# Designing a minibinder against MutT, mutation by mutation

Our target was MutT from Alphaproteobacteria, an 8-oxo-dGTP pyrophosphatase of the NUDIX family. The site lay mainly across its strands and an adjoining loop, a surface rich in charged side chains.

The target sequence: MSSKDKKQDRAGGTDETRQQYAALCYRRPGKKTKDLEILLITSRDTGRWVTPKGWPMNNKAPHEVAEQEAYEEAGIKGKISENPLGNFSYLKRLDDGTSVPCKVDLFPLLVRKTKTKFPEAEERVRRWTSLEEAVDMVHEHELKSLLMNFADQMK

The starting design, a 64-residue minibinder that met the site with two helices: MTRLERSIVEEIEELRRSVERLRELIESGKASDARIRRLAKKIALQHVFLMEWVAKYLRERAAQ

Backbone model:
Amino acid sequence: MSSKDKKQDRAGGTDETRQQYAALCYRRPGKKTKDLEILLITSRDTGRWVTPKGWPMNNKAPHEVAEQEAYEEAGIKGKISENPLGNFSYLKRLDDGTSVPCKVDLFPLLVRKTKTKFPEAEERVRRWTSLEEAVDMVHEHELKSLLMNFADQMK
Amino acid sequence: MTRLERSIVEEIEELRRSVERLRELIESGKASDARIRRLAKKIALQHVFLMEWVAKYLRERAAQ
Repeated sequence: MSSKDKKQDRAGGTDETRQQYAALCYRRPGKKTKDLEILLITSRDTGRWVTPKGWPMNNKAPHEVAEQEAYEEAGIKGKISENPLGNFSYLKRLDDGTSVPCKVDLFPLLVRKTKTKFPEAEERVRRWTSLEEAVDMVHEHELKSLLMNFADQMK
Repeated sequence: MTRLERSIVEEIEELRRSVERLRELIESGKASDARIRRLAKKIALQHVFLMEWVAKYLRERAAQ
């Protein structure tokens, strides 16, 4: 299938659910659940607070995609879980003004290093916030639920 | 230091780095208009977000 067909399929998939992979970047300065912090970044499209995420990549497992996007979009290095916490859906606006539904598998990533220079450093605001505040900052109800489940899991 | 206080300080440091980067791009004479616009937009967002946190900080202090 040609690259032109791939582009047309992407644009023509308004009734198809697309797949993305995201990293739930967290750190825990103390030992208590209240010490749990989540890294969020601004979306390039809307400026909303989101987890780092991206499209599938050839020859990469889903969690490896999420790990790479965490570095490229947020400057994050760490240990990513091979298993997702769960998934959430959102409606992504495309450049042509149409929207496609996206399903996002969310993989916990324990942050070990935060780089000051990274590919999207000049475009993304990144913010460490409490898990409780992160729930308020993200837009998707399913993502809010995943964050709350993660908090319970880390108790 | 509280979590909100740490977050504010971290945001200040992020903003400082972004402003310094913009200065470097201008001084280089080699950055594209698009690159400068993207960084300026990020800085504008960082300023808005910092002010929101400062307002929250002051509100929480008033509630104590």

Every structure and outcome here came from computational prediction, and none was measured in a laboratory. Each variant was made from the best design so far and compared with it.

## Leu39Arg

Leu39, on the binder's second helix, rested against the target's loop residue Glu122. With arginine there, predicted binding went sharply downward, and the binder could no longer be placed with confidence. That left no contacts to interpret, though a long, charged side chain may have fitted poorly where leucine had sat. We kept the starting design.

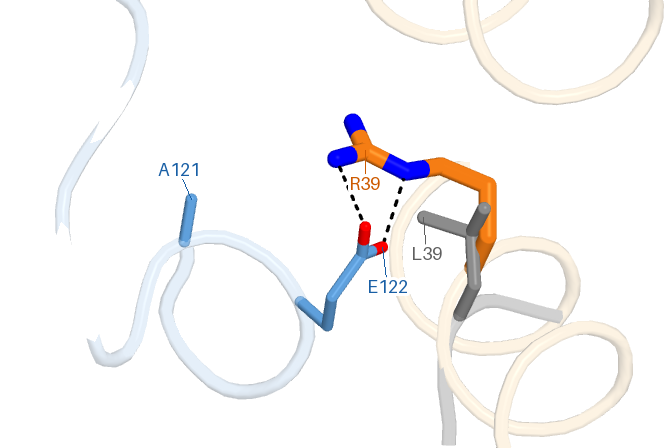
Leu39Arg near target Ala121 and Glu122, with the old side chain gray, the new one orange and the target's residues blue. Only one of the repeated predictions is pictured each time, with dashes for its possible hydrogen bonds; the text goes by what most predictions agree on, which may be fewer bonds.

## Leu25Asn

Leu25, on the binder's first helix, only grazed target Glu122. In this binder, asparagine greatly reduced predicted binding. It grazed Glu122 just as leucine had, so the contacts did not explain the loss. Perhaps leucine supported the binder's own fold, since asparagine is more polar and less suited to a helix.

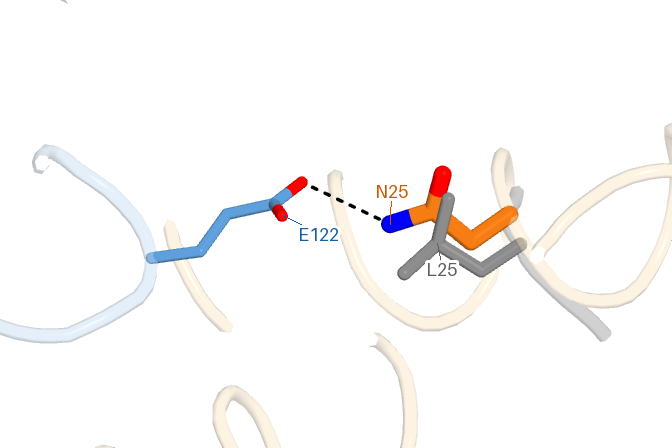
Leu25Asn, shown with target Glu122.

## Arg3Glu

Arg3, early in the binder's first helix, formed a salt bridge with target Glu37, lay against Glu37 and Ser130, and hydrogen-bonded to the backbone of Lys34. In the predictions, glutamate appeared to compromise binding severely. Those contacts gave way to a negative charge beside Glu37, making repulsion a likely cause. Binder Arg6 also came close to the similarly charged target Arg27.

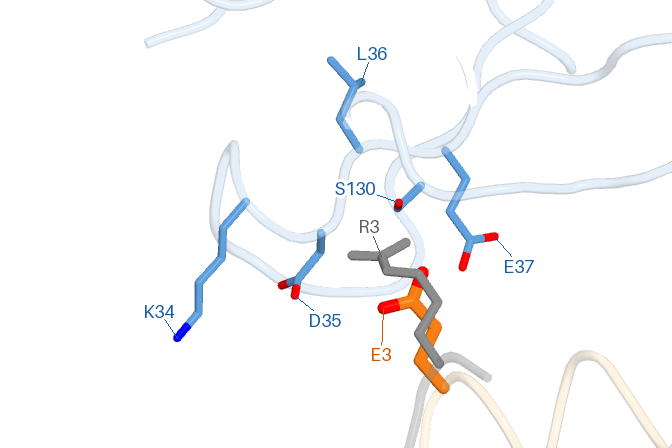
Arg3Glu among target Lys34, Glu37 and Ser130.

## Lys42Trp

Lys42, on the binder's second helix, hydrogen-bonded to the backbone of target Ala121 and Arg124 while touching Glu122, Arg124 and Val125. The binder bearing tryptophan was predicted to fall far short of the best design so far. No reliable arrangement of the complex emerged. Lysine's flexible chain and charged tip suit backbone carbonyls, and a bulky ring probably could not engage the loop in the same way.

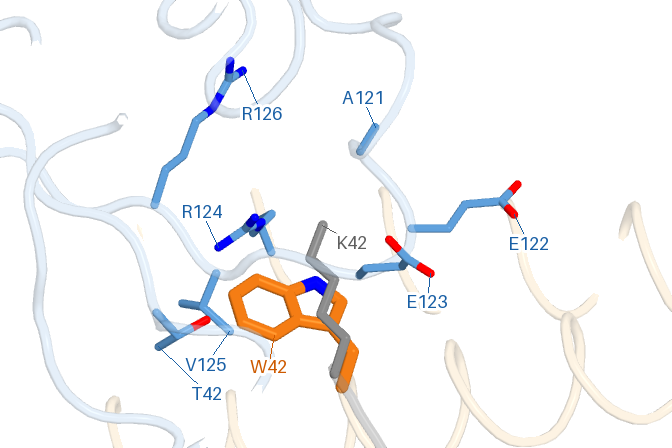
Lys42Trp laid onto the earlier design's pose, with target Thr42 and Ala121 through Arg126.

## Arg35Asn

Arg35, also on the binder's second helix, leaned on target Glu122 and formed a salt bridge with it. With asparagine, the direction of predicted binding was downward. The new residue made no lasting contact with the target, presumably because it lacked both the reach and the charge. The starting design still stood.

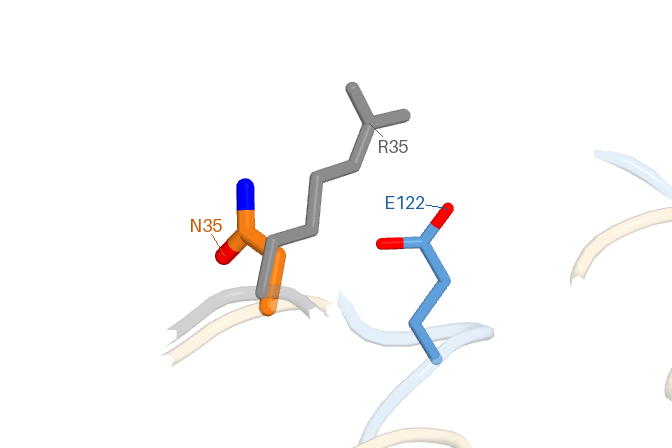
Arg35Asn, shown with target Glu122.

## Arg3Gln

This mutation replaced binder Arg3, with its salt bridge to target Glu37 and its contacts with Lys34 and Ser130, by neutral glutamine. In this binder, the change boosted predicted binding.

Gln3 settled against target Glu37, Thr129 and Ser130, and binder Glu11 came into contact with target Arg127. Evidently position 3 did not need a salt bridge. Glutamine may have fitted the surface better than arginine while avoiding the repulsion that glutamate brought. We carried Arg3Gln forward.

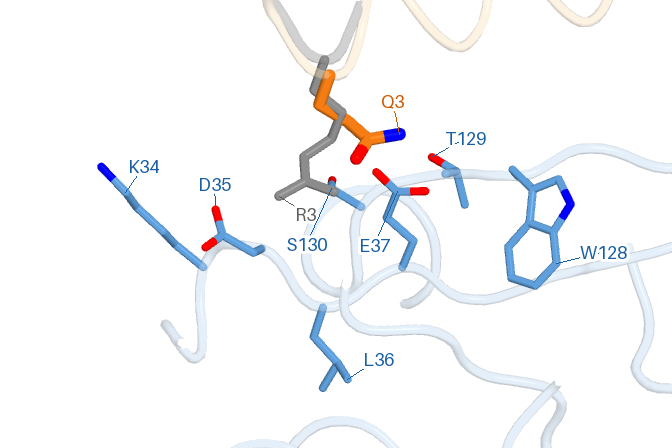
Arg3Gln among target Lys34, Glu37, Thr129 and Ser130.

## Trp53Arg

Trp53, on the binder's second helix, lay against Arg127 and Thr129 on a target strand. As modelled, arginine appeared to boost binding.

Arg53 still touched Arg127, and it added a hydrogen bond to the backbone of target Trp128 and a salt bridge to Glu133 on a target helix. These polar links probably outweighed both the like charge of Arg127 and the contact that binder Gln3 lost with target Ser130. Trp53Arg joined Arg3Gln in the best design so far.

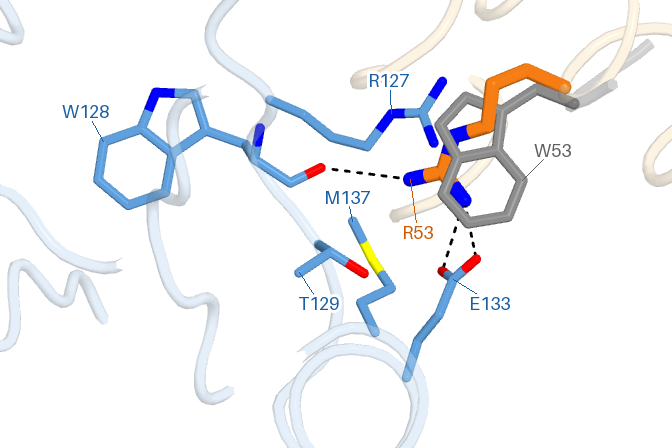
Trp53Arg beside target Arg127, Trp128, Thr129 and Glu133.

## Lys42Tyr

Binder Lys42 still held the target loop through the backbone of Ala121 and Arg124. The binder bearing tyrosine was predicted to underperform the best design so far by a wide margin.

Tyr42 lay along target Glu122 through Val125 and kept the hydrogen bond to Arg124, but lost the one to Ala121. Despite some gains elsewhere, binder Arg21 lost its salt bridge to target Glu122, and binder Arg38 and Gln46 lost their packing against target Glu123 and Val125, respectively. As with tryptophan, a ring seemed to disturb the fit around this loop.

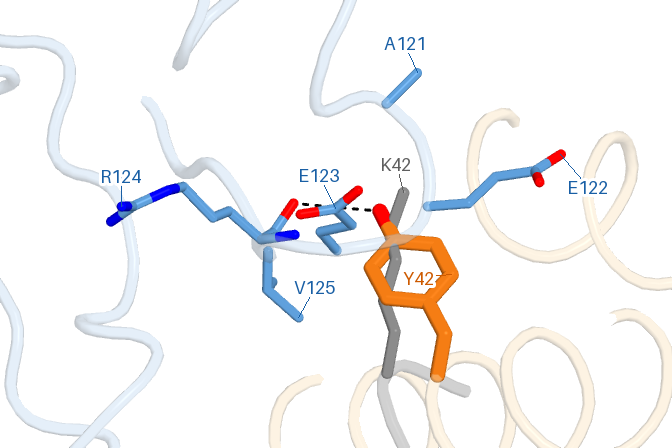
Lys42Tyr beside target Ala121 through Val125.

## Glu14Arg

Glu14, on the binder's first helix, lay against target Arg126 in a salt bridge. Reversing its charge with arginine sent predicted binding steeply downward. The binder's placement became uncertain, plausibly because attraction had turned to repulsion where binder Arg17 already put a positive charge near Arg126.

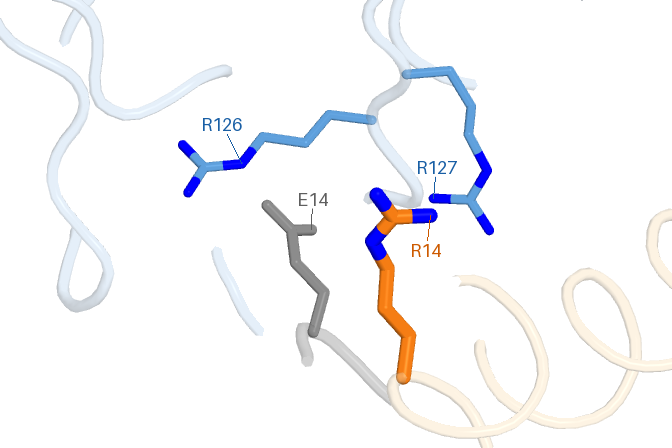
Glu14Arg, shown with target Arg126 and Arg127.

## Glu10Thr

Binder Glu10, a helical turn earlier, formed a salt bridge with target Arg27. In this binder, threonine did not appreciably alter predicted binding. Thr10 had no consistent partner on the target, which suggested that this salt bridge contributed little overall. With no clear gain, we kept glutamate.

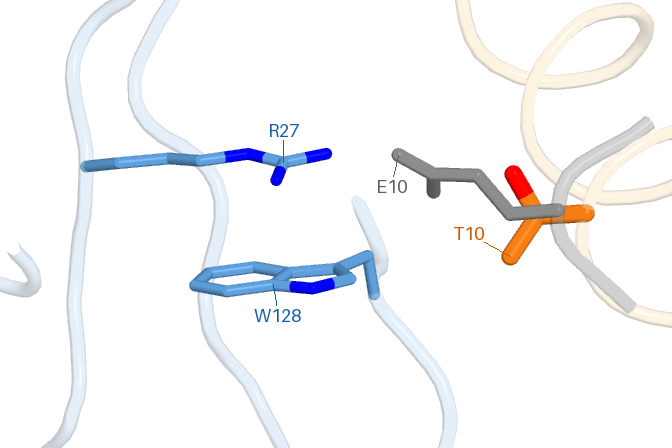
Glu10Thr, shown with target Arg27 and Trp128.

## Glu11Lys

Glu11, on the binder's first helix, by now both touched target Arg127 and formed a salt bridge with it. In the predictions, lysine appeared to compromise binding badly. The complex had no dependable geometry, but a positive charge facing Arg127 was a likely source of trouble.

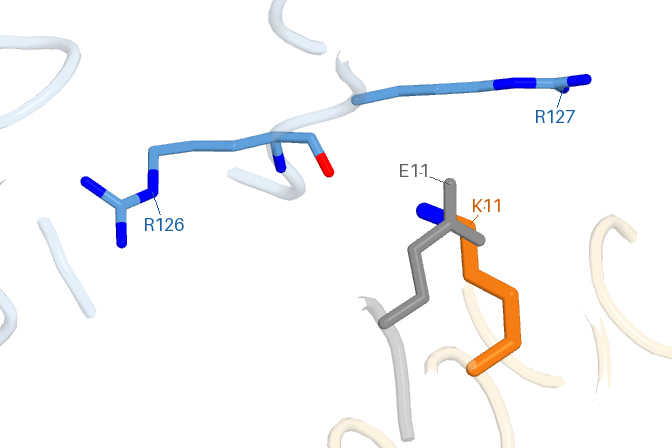
Glu11Lys, shown with target Arg126 and Arg127.

## Glu11Tyr

Here binder Glu11, the charged partner of target Arg127, became an uncharged aromatic residue. The binder bearing tyrosine fell far below the best design so far in predicted binding. Tyr11 touched Arg127 without a salt bridge. Binder Gln3 and Ser7 lost their hydrogen bonds to the backbone of target Trp128, and Gln3 left target Thr129, suggesting that the disturbance spread along the helix.

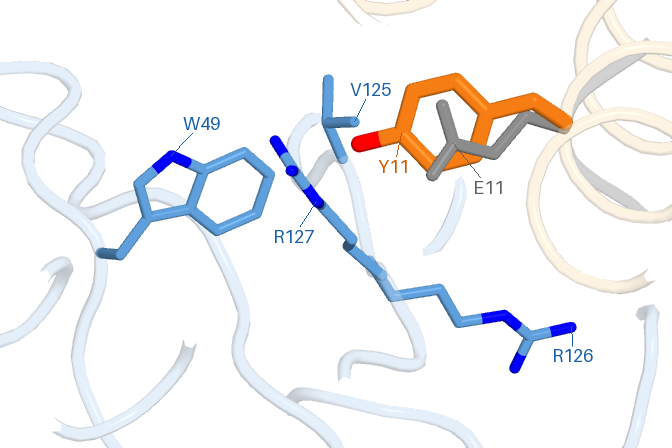
Glu11Tyr with target Trp49, Val125, Arg126 and Arg127.

## Glu11Met

Methionine put a flexible, neutral chain where binder Glu11 had paired with target Arg127. Predicted binding moved downward. Met11 still lay against Arg127, but the salt bridge was gone, as were the hydrogen bonds from binder Phe49's backbone to Arg127 and from binder Arg53 to target Trp128. Contact alone apparently could not replace the charge pairing.

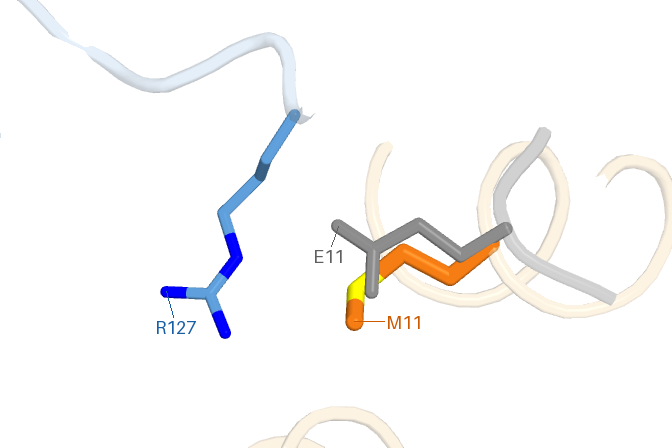
Glu11Met, shown with target Arg127.

## Arg53Phe

Binder Arg53 touched target Arg127 and made polar links to the Trp128 backbone and Glu133. In this binder, phenylalanine greatly reduced predicted binding. The ring kept only the contact with Arg127. Among other shifts, binder Glu11 lost its salt bridge and binder Gln3 let go of target Trp128 and Thr129. Like the original tryptophan, phenylalanine seemed to offer packing where polar links mattered more.

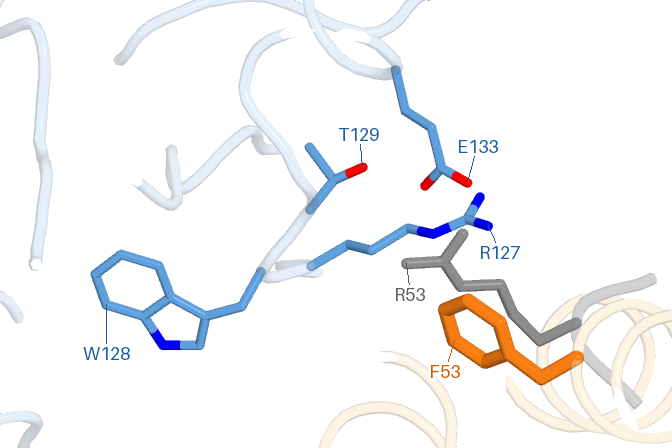
Arg53Phe with target Arg127, Trp128, Thr129 and Glu133.

## Arg35Gly

This mutation removed the side chain of binder Arg35, a salt-bridge partner of target Glu122. As modelled, glycine appeared to compromise binding. Gly35 had no stable hold on the target, and binder Arg53 lost its hydrogen bond to target Trp128. Glycine may have loosened the helix, but the missing salt bridge could account for both this result and the one with asparagine.

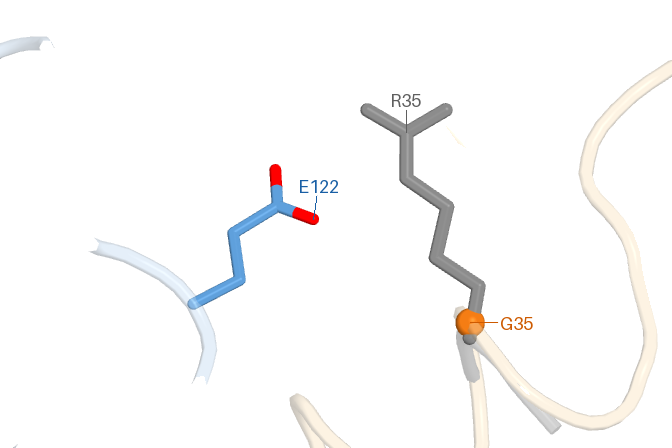
Arg35Gly, shown with target Glu122.

## Glu11Leu

Branched, nonpolar leucine replaced binder Glu11 opposite its partner, target Arg127. This variant was predicted to underperform the best design so far by a long way. Leu11 found no steady contact, and the hydrogen bonds from binder Ser7 and the Phe49 backbone disappeared. Lysine, tyrosine, methionine and leucine had all removed the negative charge, so that was probably what this position needed.

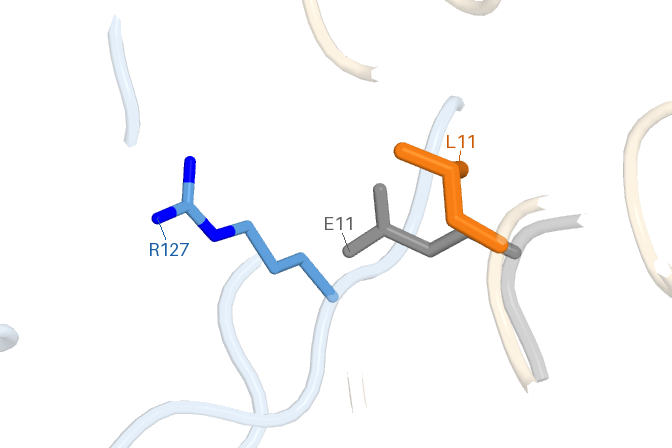
Glu11Leu, shown with target Arg127.

## Arg53Lys

Lysine preserved the positive charge of binder Arg53, which reached target Glu133 and the Trp128 backbone. The direction of predicted binding was downward. Lys53 stayed against the positive target Arg127 but made neither polar link, and binder Gln3 lost its contacts with target Trp128 and Thr129. Arginine's longer reach and broad hydrogen-bonding head seemed to matter beyond its charge.

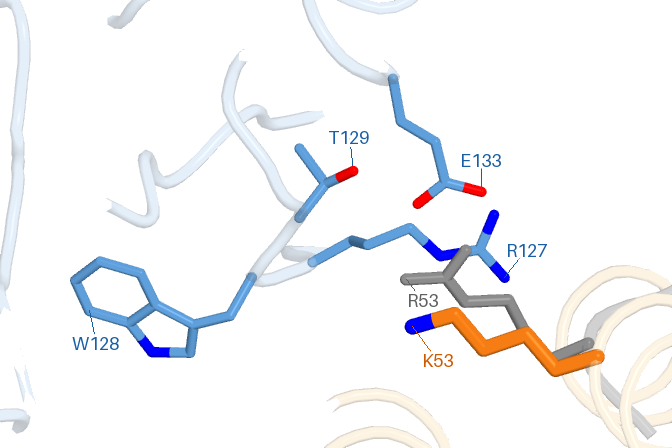
Arg53Lys with target Arg127, Trp128, Thr129 and Glu133.

## Ser7Phe

Ser7, on the binder's first helix, hydrogen-bonded to the backbone of target Trp128. In this binder, phenylalanine boosted predicted binding.

The ring spread across target Glu37, Trp128 and Thr129. Binder Gln3 traded its contacts with Trp128 and Thr129 for a hydrogen bond to Glu37, and binder Phe49 gained packing against target Arg127. Covering more surface probably repaid the loss of serine's hydrogen bond. We carried Ser7Phe forward with Arg3Gln and Trp53Arg.

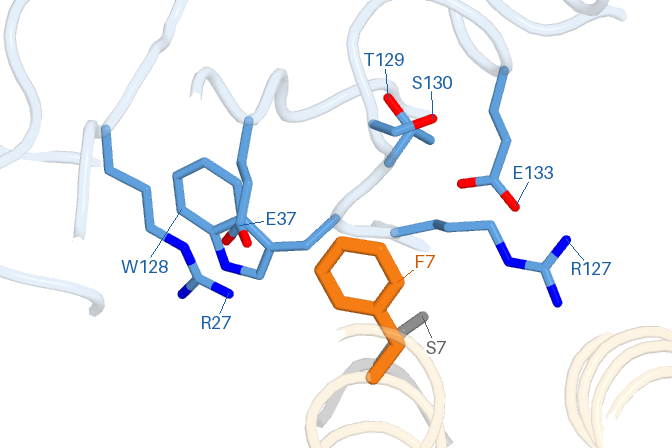
Ser7Phe among target Arg27, Glu37, Trp128 and Thr129.

## Phe49Leu

Phe49, on the binder's second helix, nestled against the target's Thr42, Trp49, Val125 and Arg127, with its backbone hydrogen-bonded to Arg127. In the predictions, leucine appeared to be about neutral for binding. It gave up Thr42 and Val125 but kept the other contacts, while binder Glu11 gained packing against Arg127. A smaller hydrophobic residue seemed sufficient, but it brought no clear advantage, and phenylalanine stayed.

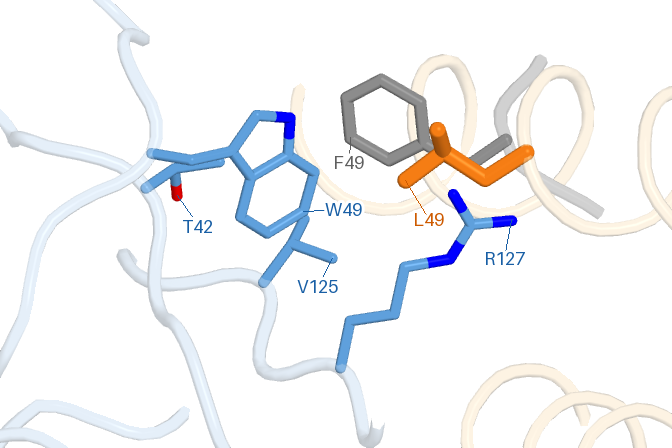
Phe49Leu among target Thr42, Trp49, Val125 and Arg127.

## Arg3Gln, Ser7Phe and Trp53Arg together

The best design overall carried these three mutations. Its predicted binding was far better than the starting design's, and its interface was modelled with confidence.

The final sequence: MTQLERFIVEEIEELRRSVERLRELIESGKASDARIRRLAKKIALQHVFLMERVAKYLRERAAQ

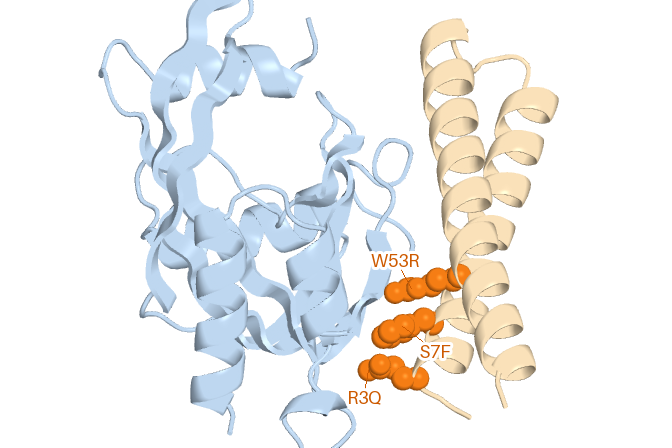
The whole final complex, with the target pale blue, the binder pale orange and the side chains that differ from the start as orange spheres.

## What this target wanted from a binder

Along the target's strands, the predictions favored binder glutamates at positions 11 and 14, facing Arg127 and Arg126. They favored neutral, polar glutamine at position 3 beside target Glu37, and a phenylalanine ring at position 7 over target Trp128 and Thr129. At position 53 they preferred arginine, which reached target Glu133 and the Trp128 backbone as lysine and the aromatic residues did not.

At the target's acidic loop, they favored long, positive side chains: binder Lys42 for the backbone and binder Arg35 for Glu122. Positive charge was not welcome everywhere, however, since leucine did far better than arginine at binder position 39. There was more freedom at position 10, which accepted threonine, and position 49, which accepted leucine.

The predictions argued against reversing the binder's charge at positions 3, 11 or 14, neutralizing position 11, putting a bulky ring at 42, or leaving a short, neutral residue at 35. They also favored keeping binder Leu25 over asparagine, so even a residue that hardly met the target was not safe to change freely.